# Fitting a helical minibinder to HPr

Target sequence: MVTKEVKIKNQTGLHARPAALLVDVANKFESELKIIHGNKEANVKSIISLISLAIGCDDAVIIQGDGVDEEEAVAEIATIIKGKFNE

Starting binder sequence: SYKELIEAALEYFKLLFERYGKKDPKIREIIEKAWRKVEENADDVEEQLKALKEAEDEIKEYLKNR

In silico complex, binder last:
Amino acid sequence: MVTKEVKIKNQTGLHARPAALLVDVANKFESELKIIHGNKEANVKSIISLISLAIGCDDAVIIQGDGVDEEEAVAEIATIIKGKFNE
Amino acid sequence: SYKELIEAALEYFKLLFERYGKKDPKIREIIEKAWRKVEENADDVEEQLKALKEAEDEIKEYLKNR
Repeated sequence: MVTKEVKIKNQTGLHARPAALLVDVANKFESELKIIHGNKEANVKSIISLISLAIGCDDAVIIQGDGVDEEEAVAEIATIIKGKFNE
Repeated sequence: SYKELIEAALEYFKLLFERYGKKDPKIREIIEKAWRKVEENADDVEEQLKALKEAEDEIKEYLKNR
């Protein structure tokens, strides 16, 4: 299991298009993937779960991966977030 | 809000349709069914979310078994 803390820097947060891109990438990996914000968490592989968390701009989140490709998965997700979802 | 949830889910299904829809008739059918249910329930966001969640689960189960 690996974790990485990242800050959401895009203006809209994890809404619509950013959320869809993140879920799409997460589903390419075998590991379980969670995004944690305070006392709430969401499955990064489920669009309904992820968008229900309502993460906004400047929120700090923890990306957690657990599985055979956990390090690659967490790194890729963190890179996408730091790159503002390739916008 | 429920509108933002619906928009995000529709964006995700658009990506799935582009990736799988031309090559896998089953995934295409599941997504098109979800789109029809969203249109049929335009005034009921809870039914729209239910339809989209059912489609997400169905696609995951299908991909797991193929």

The target is the phosphocarrier protein HPr from Halobacteroidaceae. Its site combines nonpolar residues (A16, A20, V23, I47, I48, I51) with polar ones (R17, D24, N27, K45, S46). The 66-residue binder meets it with helices 1 and 3. All structures and binding effects here are computed, not measured.

Each candidate is made from and compared with the working design, the best so far.

## 1. A8N, Y12E and E56D

Binder A8 rests on target A16 and I51. Binder Y12 lies against target A20, V23, D24 and I47 and hydrogen-bonds to N27, while binder E56 bonds to target S46 and the I47 backbone. The candidate is predicted to diminish binding and is dropped. It has no reliable pose, perhaps because polar groups now face a nonpolar surface.

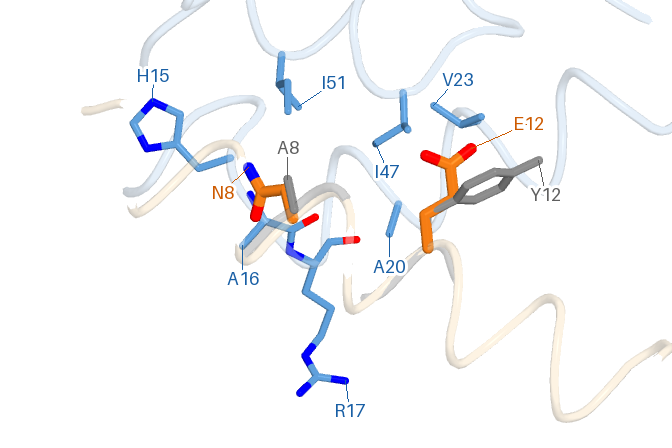
Y12E and A8N overlaid on the earlier pose near target A16, A20 and I47, with old side chains gray, new ones orange and target residues blue. The close-ups each come from a single predicted structure, whose polar contacts are dashed; the description keeps to bonds found in a majority of the models.

## 2. K60M

Binder K60 hydrogen-bonds to the backbone of target K45. Predicted binding holds level, so lysine stays. Methionine lies against target K45 and S46, apparently trading a bond for packing of similar value.

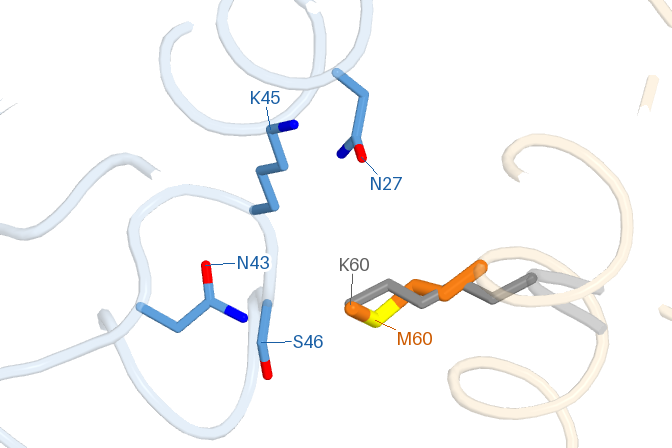
K60M beside target K45 and S46.

## 3. E4D and K60M

Binder E4 grazes target H15, and binder K60 bonds to the target's K45 backbone. The prediction is a tie, and neither replacement is kept. D4 brushes target I51 and M60 only skims K45, suggesting little gain at either position.

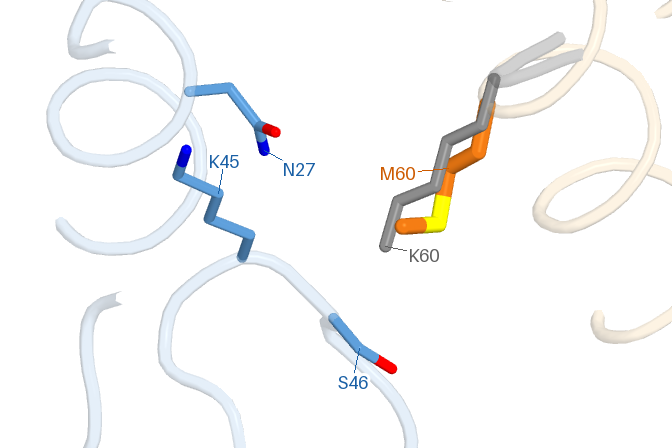
K60M near target N27, K45 and S46.

## 4. E47L, E56D and L63F

Binder E47 and L63 make no lasting target contact, while E56 bonds to target S46 and I47. Expected binding is about unchanged, and the working design stands. D56 keeps the S46 bond and packs against target I47 and I48, F63 reaches N27, and L47 remains free. Losing the bonds to the target's I47 and K45 backbones, and binder Y12's contact with D24, may offset these gains.

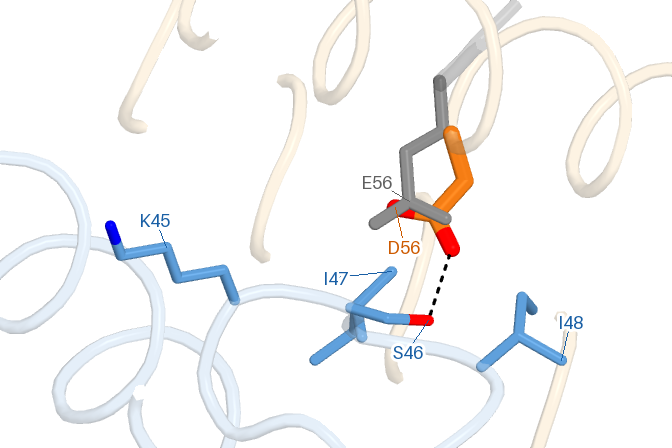
E56D beside target S46, I47 and I48.

## 5. L5V

Binder L5 leans on target I51. The candidate draws even in the prediction and is not adopted. Valine touches both target I48 and I51, so a smaller hydrophobic side chain seems adequate.

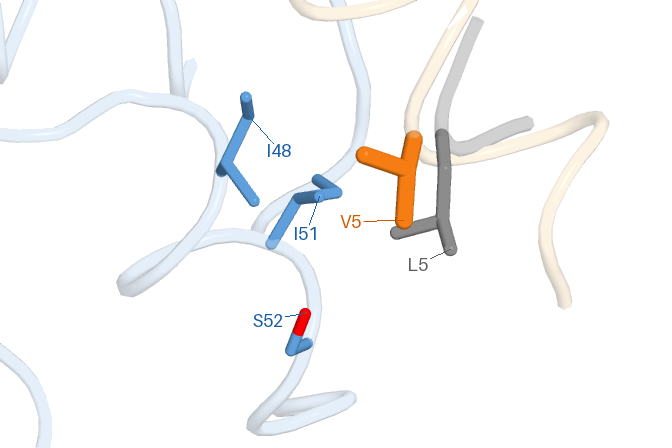
L5V beside target I48 and I51.

## 6. L5A, A8I and E56M

Binder L5 and A8 share target I51, A8 also meets A16, and E56 bonds to S46 and I47. This candidate is expected to be a weaker binder and is discarded. Its placement is uncertain. Isoleucine may crowd position 8, alanine offers less surface, and methionine cannot supply the carboxylate's bonds.

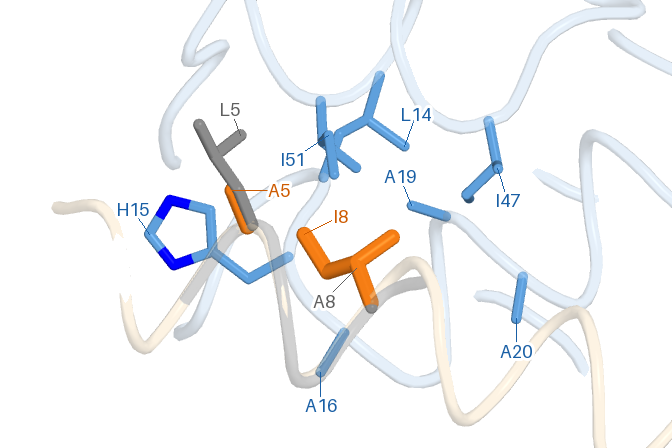
A8I and L5A overlaid on the earlier pose near target A16 and I51.

## 7. L5E, A8Y and R19W

Binder L5 and A8 cover target I51, while binder R19 forms a salt bridge with target D24 near the like-charged K28. The candidate comes out behind in the prediction and is set aside. No dependable pose emerges. Charge beside I51, bulk at position 8 and the loss of the salt bridge could each contribute.

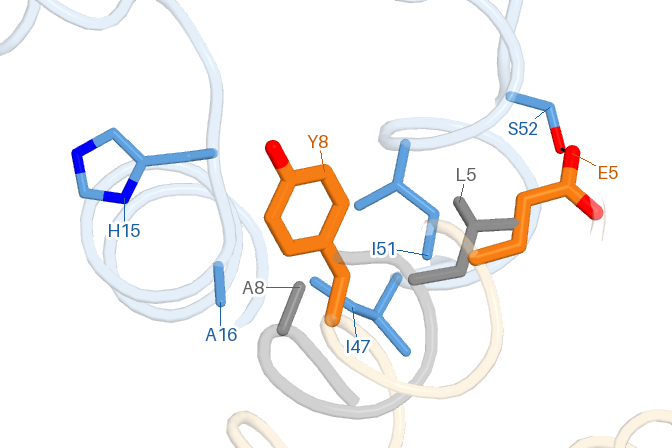
A8Y and L5E near target A16, I47 and I51.

## 8. E56D, K60M and L63F

Binder E56 bonds to target S46 and I47, K60 bonds to the K45 backbone, and L63 has no regular partner. Together the replacements are predicted to boost binding, giving a new working design.

D56 hydrogen-bonds to target S46 and the backbones of both I47 and I48, packing against all three. The shorter acid seems well placed to accept bonds from the start of this target helix. M60 lies on target K45 and S46, and F63 on N27. Since these replacements brought no gain in candidates 2 to 4, the benefit may depend on combining them.

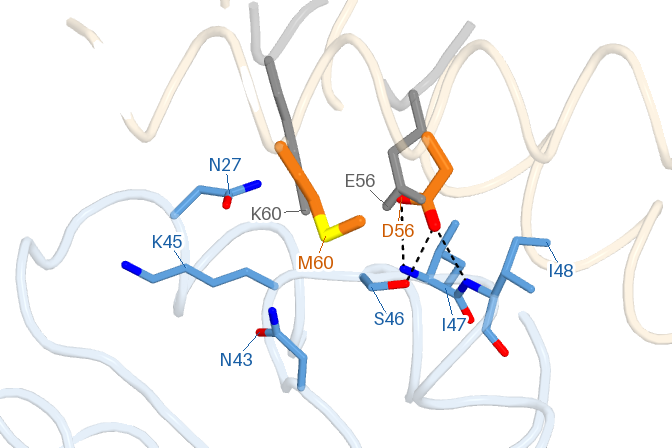
E56D and K60M beside target K45, S46, I47 and I48.

## 9. E18D, R19K and V45E

Of these binder residues, only R19 steadily engages the target, pairing with D24. The candidate comes out ahead in the prediction, and all three replacements are carried forward. K19 preserves the salt bridge, while D18 and E45 remain out of contact. Binder L15 shifts from target A20 to D24, and binder E7 loosens from A16. These contacts do not explain the gain.

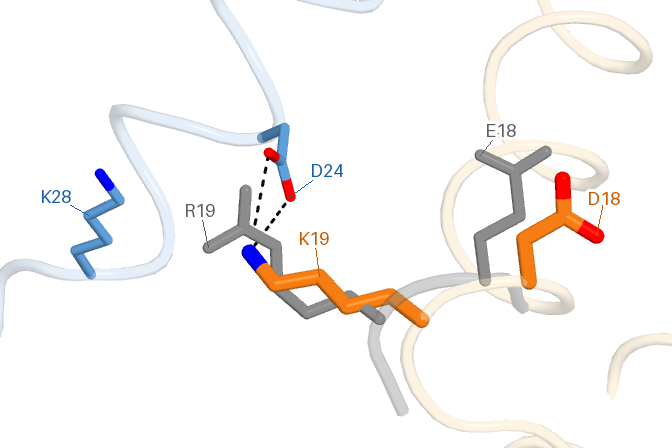
R19K and E18D near target D24 and K28.

## 10. E7D and L15F

Binder E7 skims target A16, and binder L15 rests on D24. Predicted binding is much the same, so neither is adopted. D7 loses touch and F15 still meets target D24, the ring seemingly adding little. Binder A8 also leaves target I47, and binder K19 nears the positive K28.

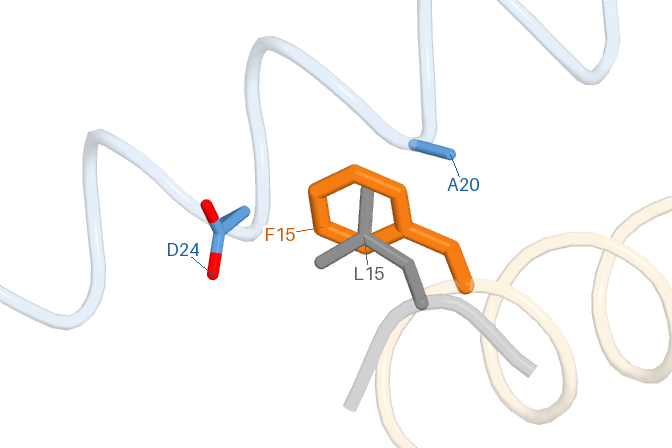
L15F beside target A20 and D24.

## 11. L5E, A8H and D56L

Binder L5 touches target I51 and S52, A8 sits against A16, I47 and I51, and D56 bonds to S46, I47 and I48. The candidate is expected to be a much weaker binder and is dropped. Its pose cannot be trusted. Leucine cannot make aspartate's bonds, and the other replacements probably disturb the nonpolar fit.

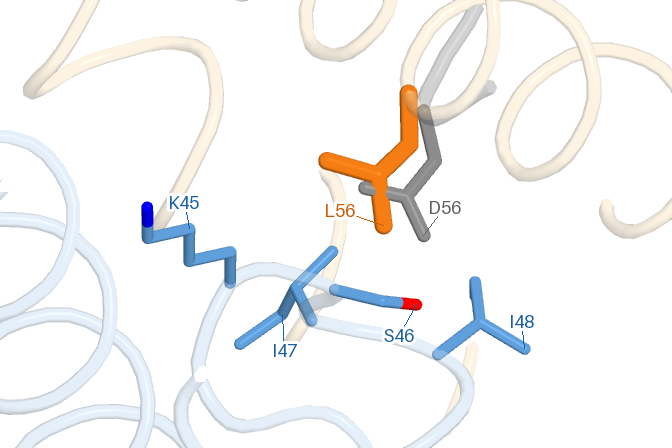
D56L overlaid on the earlier pose near target S46, I47 and I48.

## 12. K53E and D56E

Binder K53 lies against target I48, whose backbone bonds to binder D56. The pair is predicted to diminish binding sharply and is not kept. E53 still touches I48, but E56 loses that backbone bond and the packing against I47 and I48. A new salt bridge from binder E11 to target R17 does not compensate. Glutamate may be too long here, although the charge reversal at 53 could also matter.

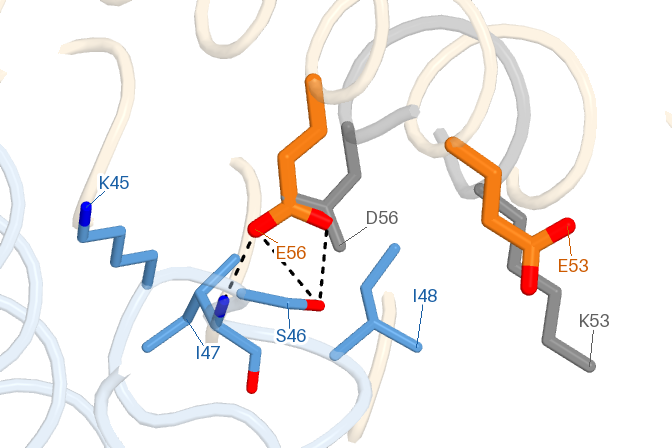
D56E and K53E beside target S46, I47 and I48.

## 13. A9P, L49A and F63V

Binder A9 brushes target I47 and I48, L49 brushes I48, and F63 rests on N27. The candidate falls behind in the prediction and is discarded. It docks differently, with V63 against target A16 and R17, and P9 and A49 out of contact. Proline may distort helix 1, but its effect is not isolated.

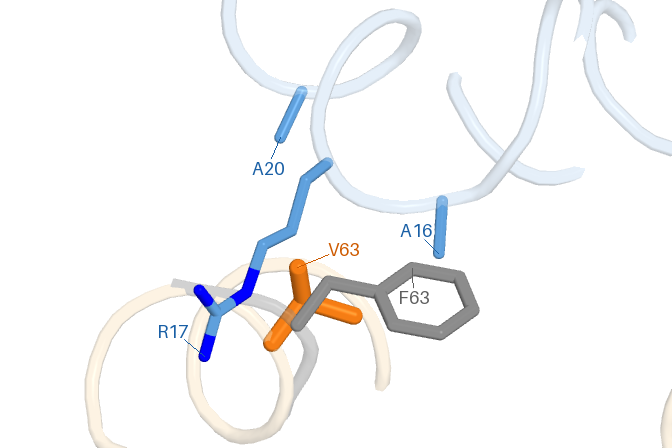
F63V near target A16, R17 and A20, with the old binder overlaid on the new pose.

## 14. K23E and V38Y

Neither binder K23 nor V38, in helix 2, has a steady target partner. The candidate is expected to be a stronger binder and becomes the working design. The new residues also stay clear of the target, but binder E7 now meets target A16, E11 forms a salt bridge with R17, and L15 regains A20. The effect appears indirect, perhaps a small adjustment of helix 1.

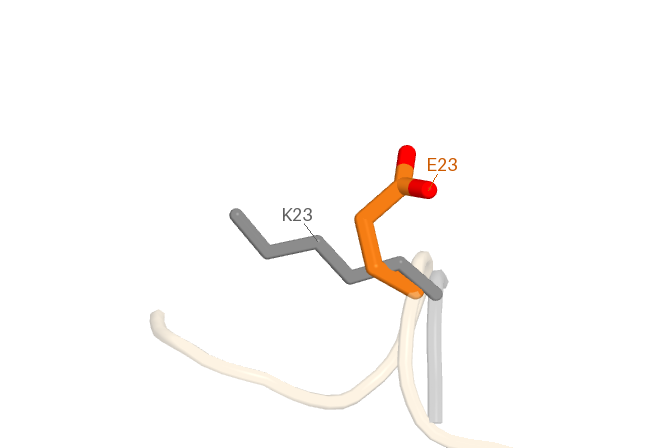
K23E, with no target residue near enough to be drawn.

## 15. E4R

Binder E4 only grazes target I51. This replacement is predicted to boost binding and is retained. Arginine lightly touches target L14, H15, I51 and A54. Its reach may help, though such faint contacts leave the cause uncertain.

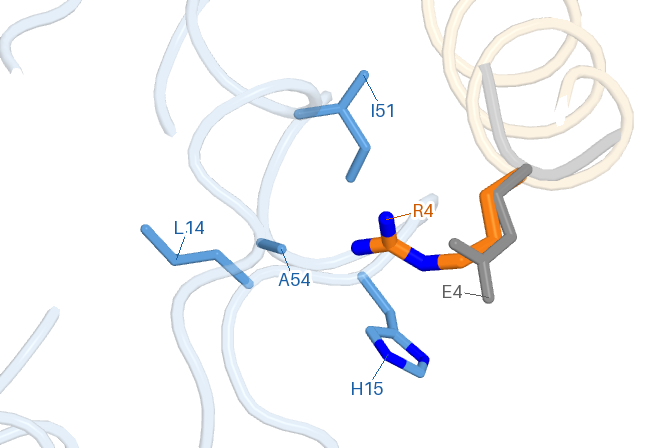
E4R near target L14, H15, I51 and A54.

## 16. R4D, K26R and A55G

Binder R4 skims target L14, H15, I51 and A54, while K26 and A55 have no stable partners. The prediction shows no clear difference, so the working design remains. D4 brushes only target I51, and R26 and G55 stay out of contact. Arginine thus seems dispensable in this combination.

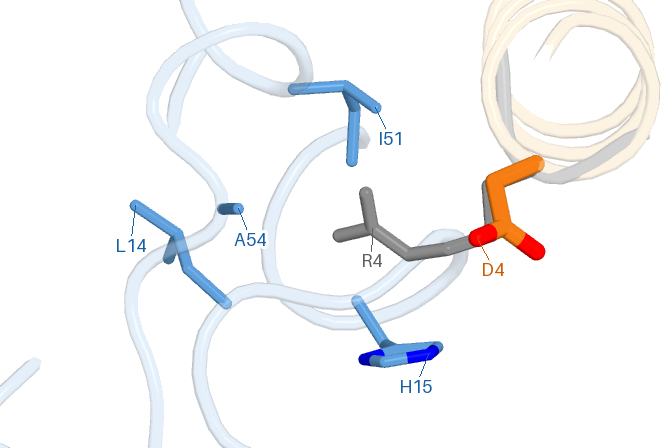
R4D near target H15 and I51.

## 17. R4Y, L5T and K19M

Binder R4 grazes the target around H15, L5 covers I48 and I51, and K19 pairs with D24. The candidate comes out far behind in the prediction and is dropped. Y4 packs against target H15 and I51, T5 keeps leucine's partners, and M19 touches D24 without balancing its charge. The missing salt bridge and a hydroxyl beside the isoleucines are both plausible costs.

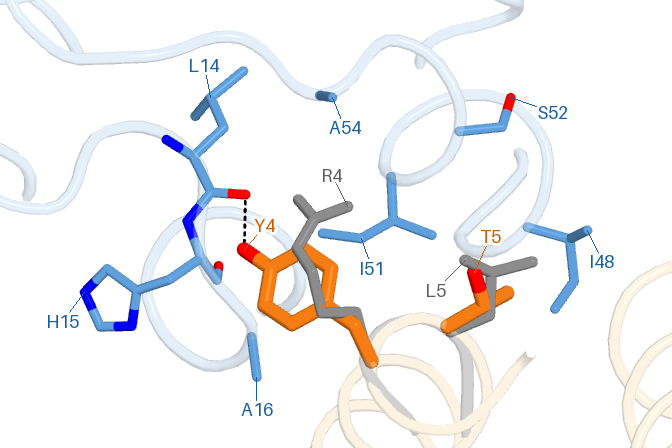
R4Y and L5T beside target H15, I48 and I51.

## 18. A8Y

Binder A8 nestles against target A16, I47 and I51. Tyrosine is predicted to diminish binding greatly, so alanine stays. Y8 meets target H15, A16 and I51 but loses I47, and binder E7 leaves A16. The ring probably overfills a tight space, consistent with the predicted losses in every other candidate that enlarges this residue.

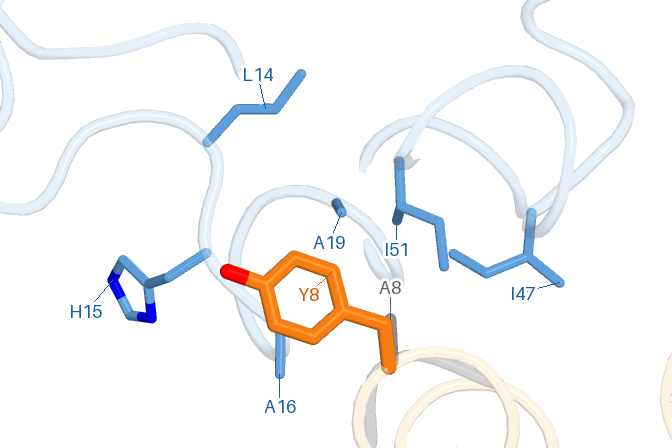
A8Y beside target H15, A16, I47 and I51.

## 19. Y2P, R4D and A55G

Binder Y2 and A55 lack steady target contacts, and R4 skims the target around H15 and I51. Expected binding is essentially level, and the replacements are not kept. D4 brushes target H15 and I51, P2 and G55 remain unengaged, and binder L15 gains target L21. Position 4 again seems to tolerate an acid.

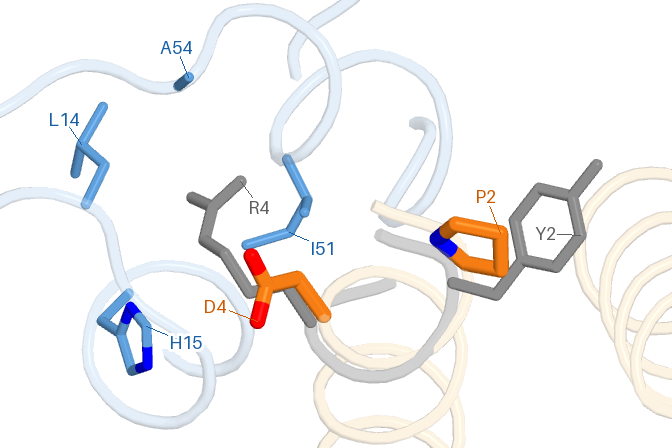
R4D and Y2P, with target L14, H15, I51 and A54.

## What the predictions favor

The best design is candidate 15, which carries E4R, E18D, R19K, K23E, V38Y, V45E, E56D, K60M and L63F. It is predicted to bind far better than the starting design, with a confidently modelled interface.

Final binder sequence: SYKRLIEAALEYFKLLFDKYGKEDPKIREIIEKAWRKYEENADDEEEQLKALKEADDEIMEYFKNR

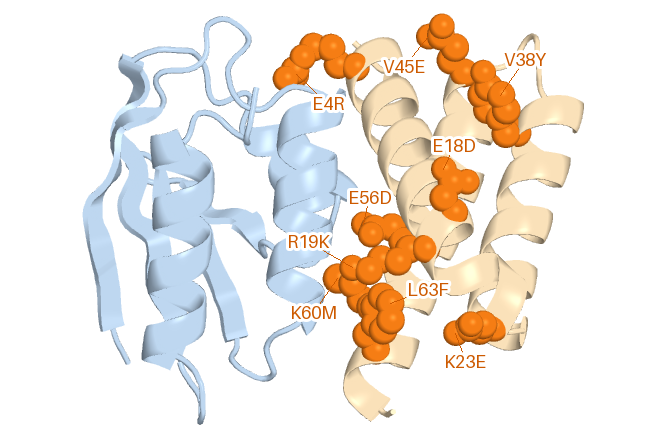
The final complex, with the target pale blue, the binder pale orange and side chains differing from the start as orange spheres.

On binder helix 1, the predictions favor a small alanine at 8 against target A16, I47 and I51, with leucine or valine at 5 over I48 and I51. Binder Y12 spans target A20, V23 and I47 and bonds to N27, though it was never varied alone. Binder E7, E11 and L15 extend the packing, and a positive residue at 19 complements target D24. Arginine at 4 is favored over glutamate but appears optional.

On helix 3, they favor aspartate at 56, bonded to target S46 and the I47 and I48 backbones. It is accompanied by binder K53 on target I48, M60 on K45 and S46, and F63 on N27.

The clearest thing to avoid is bulk at binder position 8. On the weaker evidence of combined replacements, the predictions also disfavor polar residues at 5, an acid at 12 or 53, proline at 9, and nonpolar residues at 19 or 56.